Changes to a minibinder against TusB

A glutamate on a loop, beside a patch of aromatic and aliphatic side chains, marked the binding site on TusB, a sulfurtransferase complex subunit from Gammaproteobacteria. A 68-residue minibinder was varied against this site, with each variant made from the best design so far, called the template. All structures and outcomes described here were computed, and none was measured.

Target sequence: MILHTINKPAALRLCEKLIQADDQVILIEEGVYLANTDMPGEVSVICTDAMARGWDVGDVKQIDYAEFVSLTVQAEKVCNWF

Starting binder: SSKFKFSLEELKEIVAKLMKKGDKETARSLLYNFLQAINEEAKNKGEIELDDEFVKEFGELFKEVLGQ

At the start, the binder's second helix paired R28 and Y32 with that glutamate, target E29, and laid Y32, L35 and I38 across target F82, F68, V69, T72 and V73. Farther along, binder N39 and K43 hydrogen-bonded to the target backbone, and L50 touched target V73 from a loop. The third helix set V55, F58, F62, K63 and L66 against the surface around target Y65 and V69.

1. The L66M variant was predicted to engage the target about as strongly as the starting design did. In the third helix, leucine had rested against target I28, E29 and Y65. Methionine, also nonpolar but more flexible, kept the last two, while binder R28 lost its packing against target E29. The starting design remained the template.

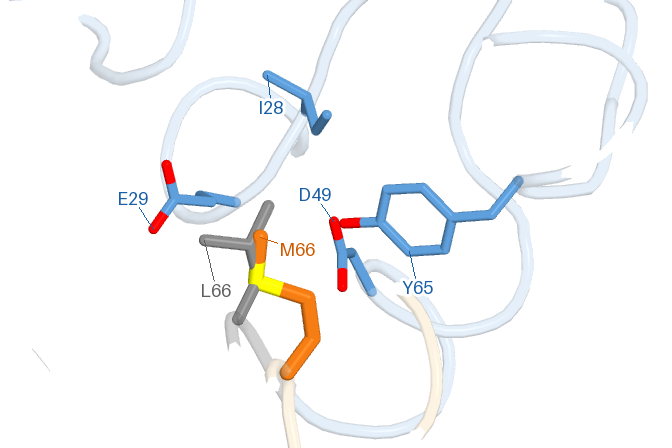
L66M, with the old side chain in gray, the new one in orange, and target I28, E29, D49 and Y65 in blue. In every panel, a dashed line is a polar contact in that particular model; the discussion ignores those that don't recur across predictions.

2. With N39D, the complex was predicted to form less readily. The asparagine, in the second helix, had hydrogen-bonded to the backbone of target T72, V73 and A75, whereas aspartate only grazed that region. An amide can donate hydrogen bonds to backbone carbonyls and a carboxylate cannot, which probably explained the loss. The change was dropped.

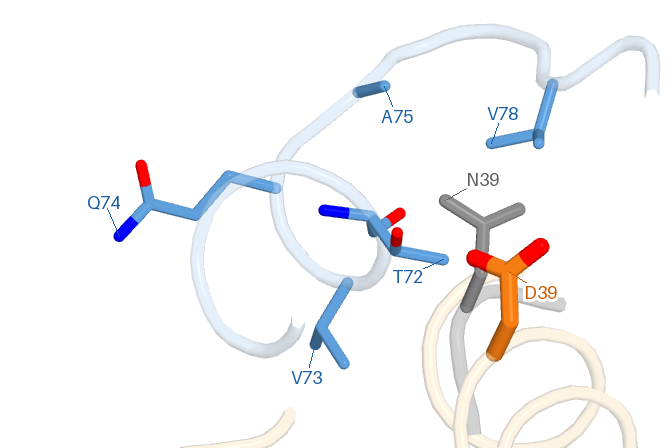
N39D beside target T72, V73, A75 and V78.

3. Introducing N39H+K63E raised the binder's predicted affinity. Histidine kept the hydrogen bond to the backbone of target A75 and laid its ring against T72, V73 and V78. In the third helix, glutamate retained the lysine's contact with target Y65 and added packing and a hydrogen bond to T48. Binder K43 lost its bond to the target backbone. Either change could have supplied the gain, and both entered the template.

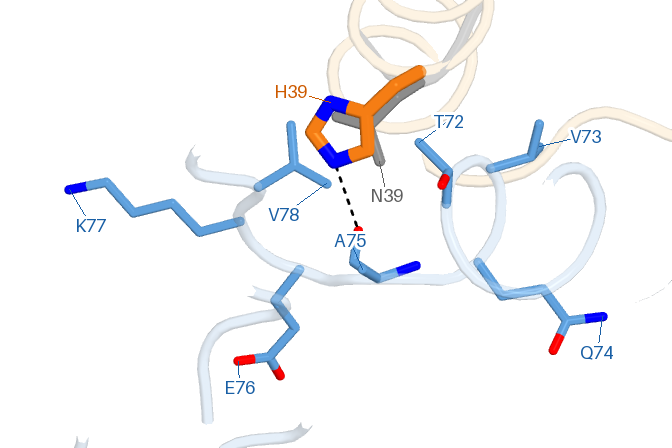
N39H with target residues T72 through V78.

4. The H39V+Q68M variant was modelled as engaging the target less strongly than the template did. Valine touched only target T72, giving up the histidine's other packing and its bond to the A75 backbone. At the binder's tail, methionine reached target A52, where glutamine had had no steady partner. The loss at position 39 seemed the likelier cause, though it was not isolated. Neither change was kept.

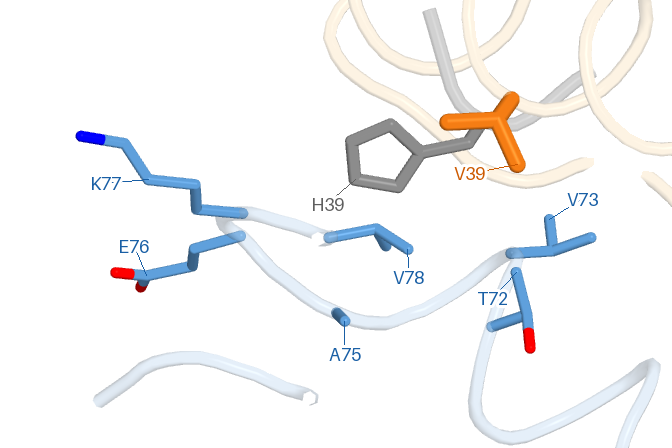
H39V beside target T72, V73, A75 and V78.

5. With E63V, the complex was expected to form less readily. The short, nonpolar valine could not hydrogen-bond to target T48 and hardly reached either T48 or Y65. This suggested that the glutamate's length and polar tip were useful here, and E63 stayed.

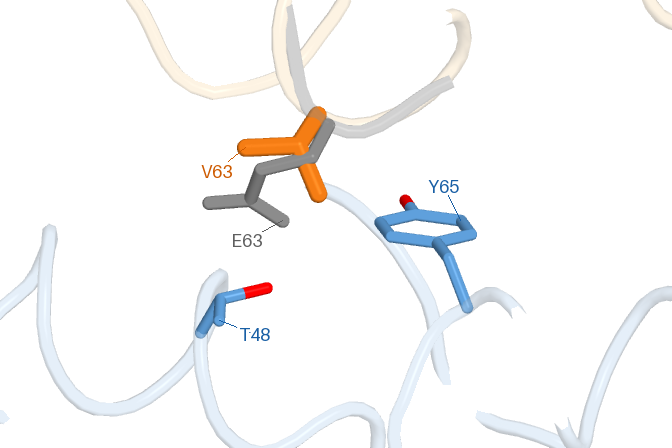
E63V with target T48 and Y65.

6. Introducing Y32F raised the computed affinity. The ring, on the second helix, still lay against target I28, F68 and F82, but the hydrogen bond to target E29 went with the hydroxyl. That bond may not have repaid the cost of stripping water from polar groups in such nonpolar surroundings. F32 was carried forward.

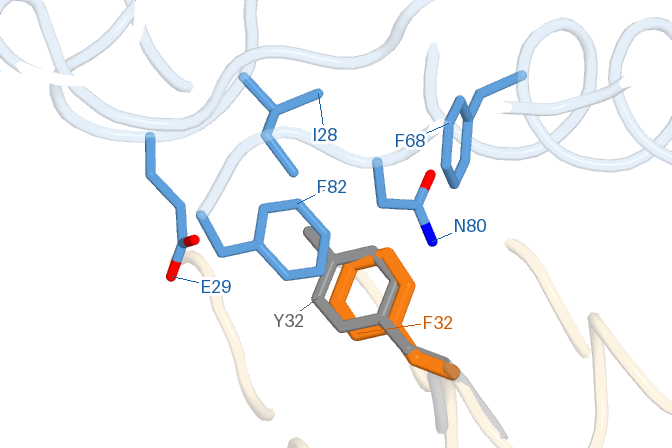
Y32F among target I28, E29, F68, N80 and F82.

7. The L66R variant was predicted to engage the target far less strongly than the template did. Leucine had lain against target E29 and Y65. Arginine kept Y65 but shifted toward target T48 and D49, forming a salt bridge with D49 while approaching the positive charge of R53. Repulsion and the loss of a nonpolar side chain plausibly outweighed the new ion pair, and leucine was retained.

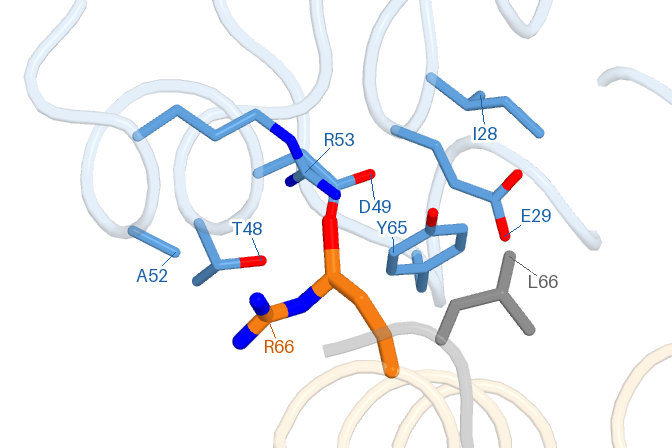
L66R near target E29, T48, D49, R53 and Y65.

8. With F58L, the modelled complex formed more readily. Both side chains met target V69 from the third helix, and the only other difference was that binder H39 lost touch with target V73. The contacts did not explain the gain, although the smaller leucine may have fitted the space more comfortably. L58 joined the template.

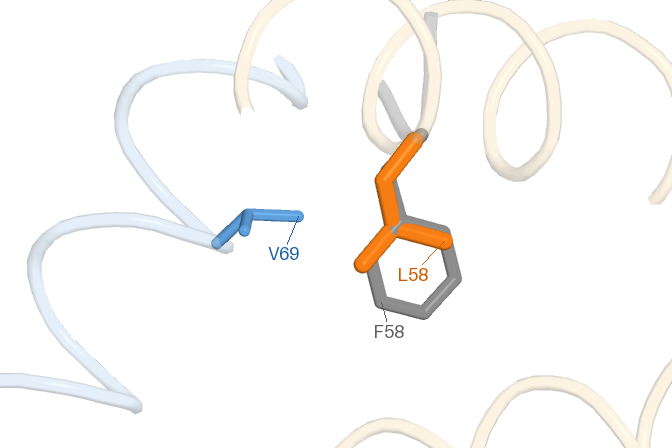
F58L next to target V69.

9. Introducing K43F+L66Q lowered the predicted affinity. Phenylalanine, on the second helix, settled against target E76, which the lysine had only brushed. Glutamine kept the leucine's contacts with target E29 and Y65 and hydrogen-bonded to both, and binder H39 and E63 also gained contacts. Burying an amide or exposing an aromatic ring might have cost more than these returned, but the two effects could not be separated. Both changes were discarded.

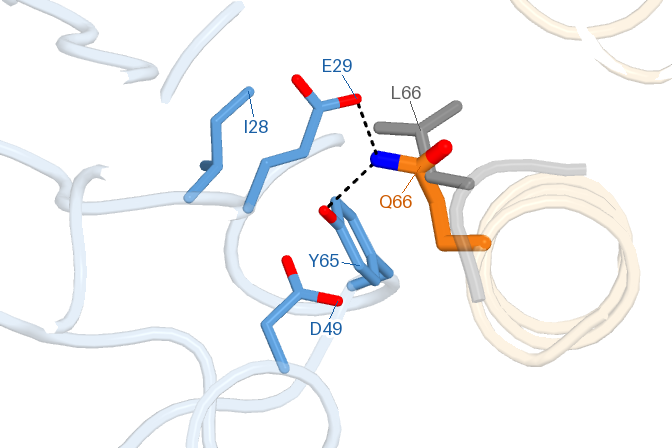
L66Q with target I28, E29, D49 and Y65.

10. The E41M variant was computed to engage the target less strongly than the template did. Neither residue at this second-helix position made steady contact with the target, so the interface offered no explanation. Losing the charge may have affected the binder itself. E41 was retained.

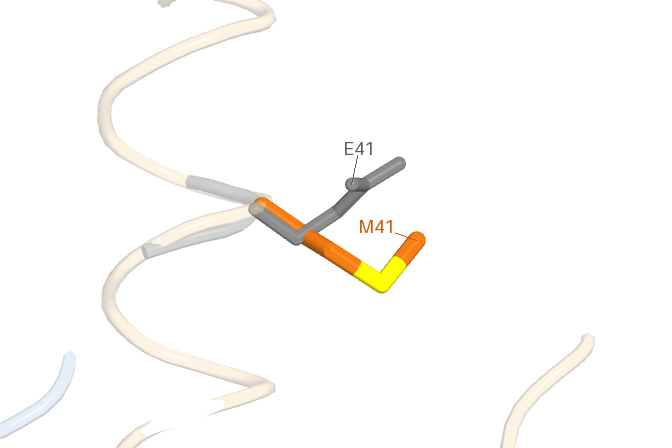
E41M, with no target residue near enough to be drawn.

11. With L35M+H39V, the complex was predicted to form less readily. Leucine had spanned target F68, V69 and T72 from the second helix, and methionine lost F68. Valine touched target T72 and V78 but could not replace the histidine's bond to the A75 backbone. Either loss could have mattered, since valine had again arrived with a second change. The template stood.

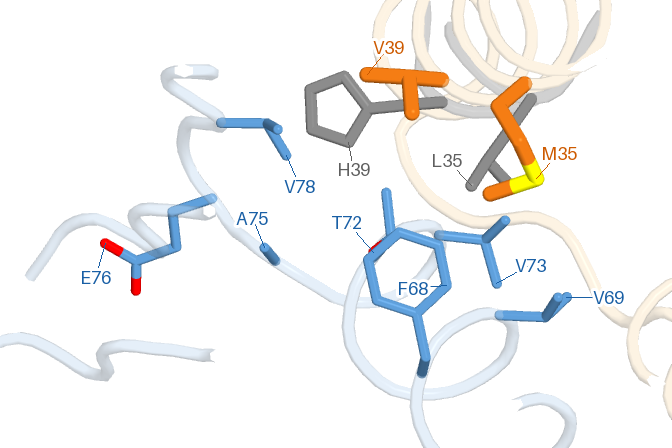
L35M+H39V beside target F68, V69, T72, A75 and V78.

12. Introducing F32Y+L58N sharply lowered the predicted affinity. The binder could not be placed reliably on the target, so no new contacts could be read. Tyrosine restored the hydroxyl near target I28, F68 and F82, and asparagine replaced the leucine that had met target V69. Earlier templates had accommodated tyrosine, which cast more suspicion on the polar residue at position 58, without proving it responsible. Neither change was kept.

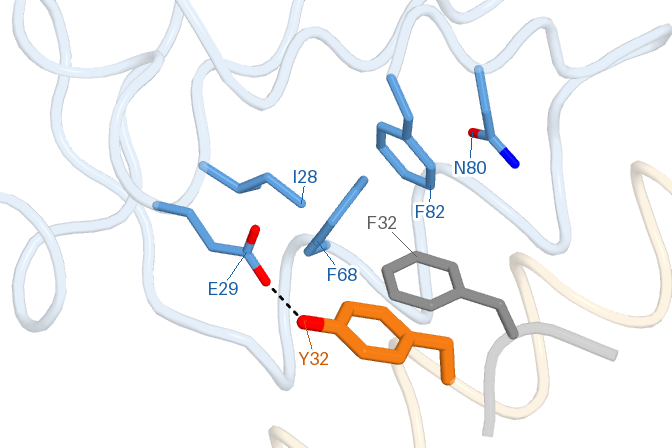
F32Y with target I28, E29, F68, N80 and F82.

13. The I48P variant was expected to engage the target about as strongly as the template did. In the loop between the second and third helices, isoleucine had made no lasting contact. Proline touched target Q74, and binder H39 regained target V73. These additions at the rim apparently counted for little, and the template was unchanged.

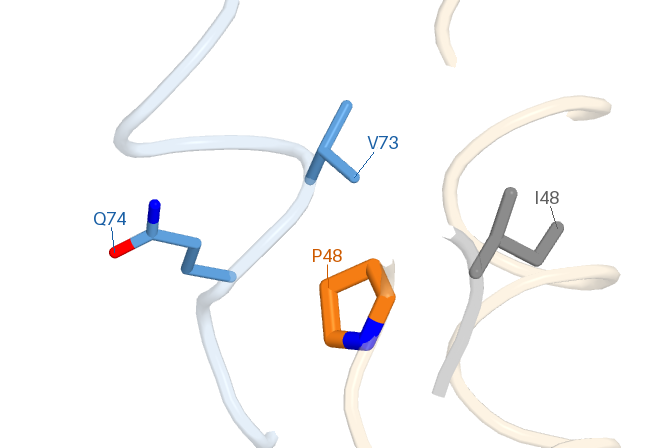
I48P near target V73 and Q74.

14. With I38A, the modelled complex formed about as readily. Isoleucine had leaned on target V73 from the second helix, and alanine scarcely reached it, while binder H39 picked up contact with the same valine. The isoleucine's packing seemed dispensable or easily compensated, but with nothing gained, I38 stayed.

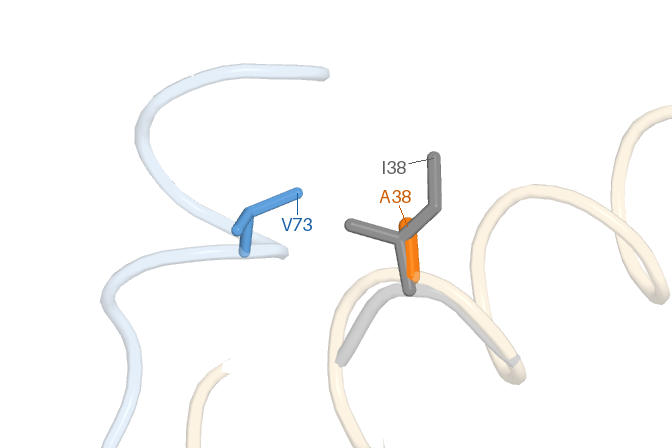
I38A next to target V73.

15. Introducing E9D left the computed affinity about where it was. This first-helix position had no steady contact with the target before or after, and aspartate preserved the charge. Binder H39 again touched target V73 without evident benefit. The change was not adopted.

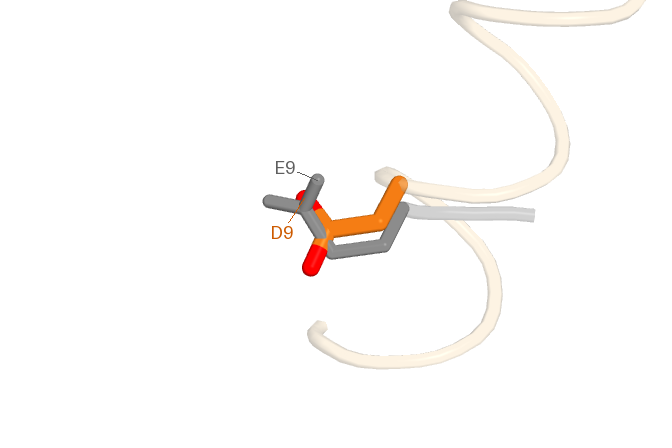
E9D, with no target residue within drawing distance.

16. The R28F variant was predicted to engage the target about as strongly as the template did. The arginine's salt bridge from the second helix to target E29 gave way to a ring lying against E29 and F82, and binder K24 took over the pairing with E29. The new packing and the substitute salt bridge probably offset the loss. R28 remained in the template.

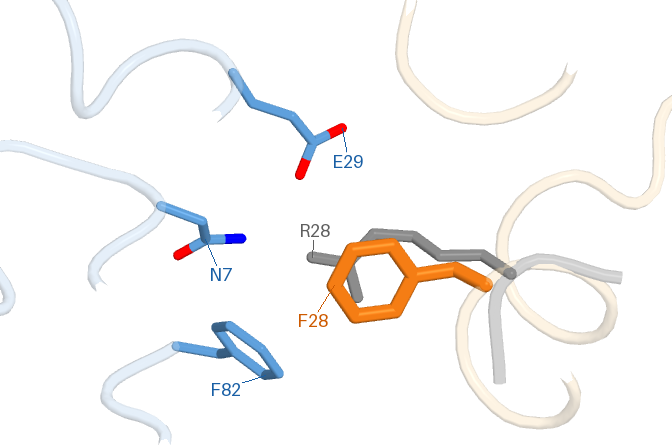
R28F with target N7, E29 and F82.

17. With E13K+L66M, the complex was predicted to form more readily. Position 13, in the first helix, had no steady target contact with either charge. Methionine kept the leucine's packing against target E29 and Y65, with an added backbone hydrogen bond to R53. Binder K24 paired with target E29, though close to the like charge of R53, and binder F32 reached target T5, while binder I38, F62 and E63 gave up some interactions. L66M alone had been neutral on the starting design, so the gain may have come from the charge reversal, the altered background or the combination. Both changes entered the template.

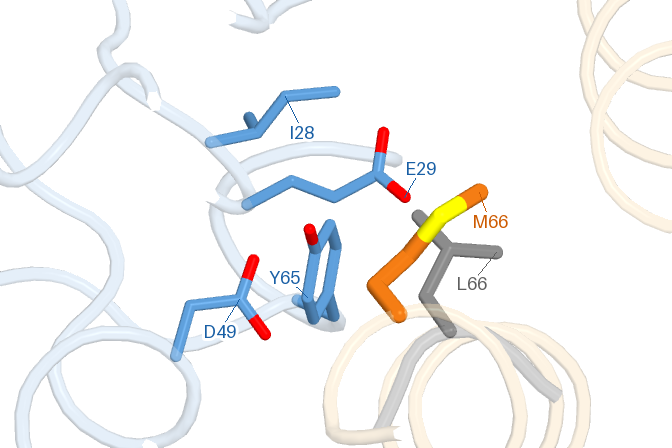
L66M beside target I28, E29, D49 and Y65.

18. Introducing R28L lowered the expected affinity. In this template, arginine had formed a salt bridge with target E29 and lain against E29 and F82. Leucine merely skimmed E29, and binder K24 lost its salt bridge too, although binder I38, F62 and E63 recovered their earlier interactions. Unlike phenylalanine, leucine left neither packing against target F82 nor a substitute ion pair, which may have made the difference. R28 was kept.

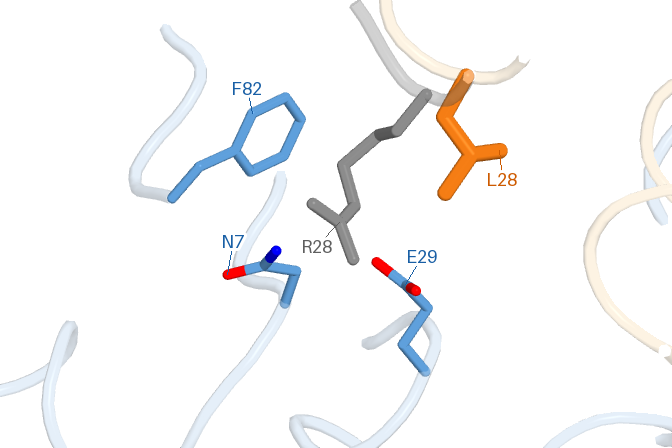
R28L with target N7, E29 and F82.

19. The L58W variant was modelled as engaging the target far less strongly than the template did. Tryptophan still touched target V69, and other binder residues gained contacts at V69 and V73. Across the site, however, binder K24 lost its salt bridge to target E29, and binder R28 came off target F82. The bulky ring may have tilted the binder, consistent with the earlier preference for leucine over phenylalanine. The change was rejected.

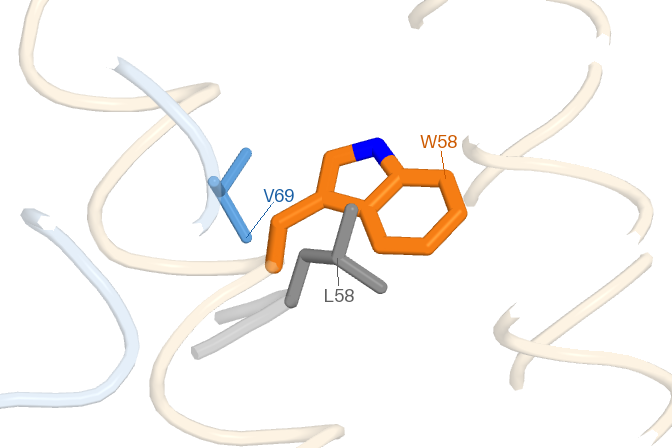
L58W next to target V69.

The best design overall was variant 17, which carried E13K+Y32F+N39H+F58L+K63E+L66M. It was predicted to bind far better than the starting design, and its interface was modelled with confidence.

Final binder: SSKFKFSLEELKKIVAKLMKKGDKETARSLLFNFLQAIHEEAKNKGEIELDDEFVKELGELFEEVMGQ

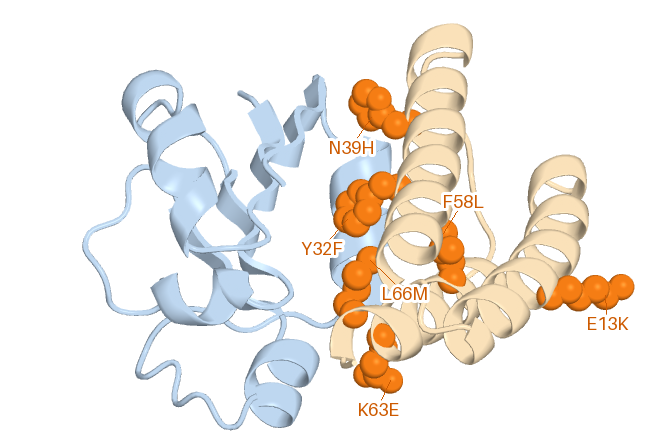
The whole final complex, with the target in pale blue, the binder in pale orange, and side chains that differ from the start as orange spheres.

The predictions favored a nonpolar center with side chains of fitting size. Binder position 32 did better with phenylalanine than tyrosine against target I28, F68 and F82, and binder L35 covered target F68, V69 and T72. Opposite target V69, position 58 preferred leucine to phenylalanine and especially to tryptophan, while asparagine appeared only in a pair that fared very poorly. Binder V55 and F62 completed this surface but were never varied.

Around that center, the predictions favored a hydrogen-bond donor such as histidine at binder position 39, facing the backbone of target A75, and glutamate over valine at position 63, beside target T48 and Y65. Position 28 accepted arginine or phenylalanine, with target E29 keeping a positive partner in either case, and position 66 suited leucine or methionine. The substitutions to avoid were aspartate at 39, leucine at 28, arginine at 66 and, for unclear reasons, methionine at 41. Valine at 39 and glutamine at 66 were also suspect, though only from paired changes. An extra hydrogen bond or salt bridge did not by itself improve predicted binding, which seemed to depend more on matching each side chain's size and polarity to its surroundings.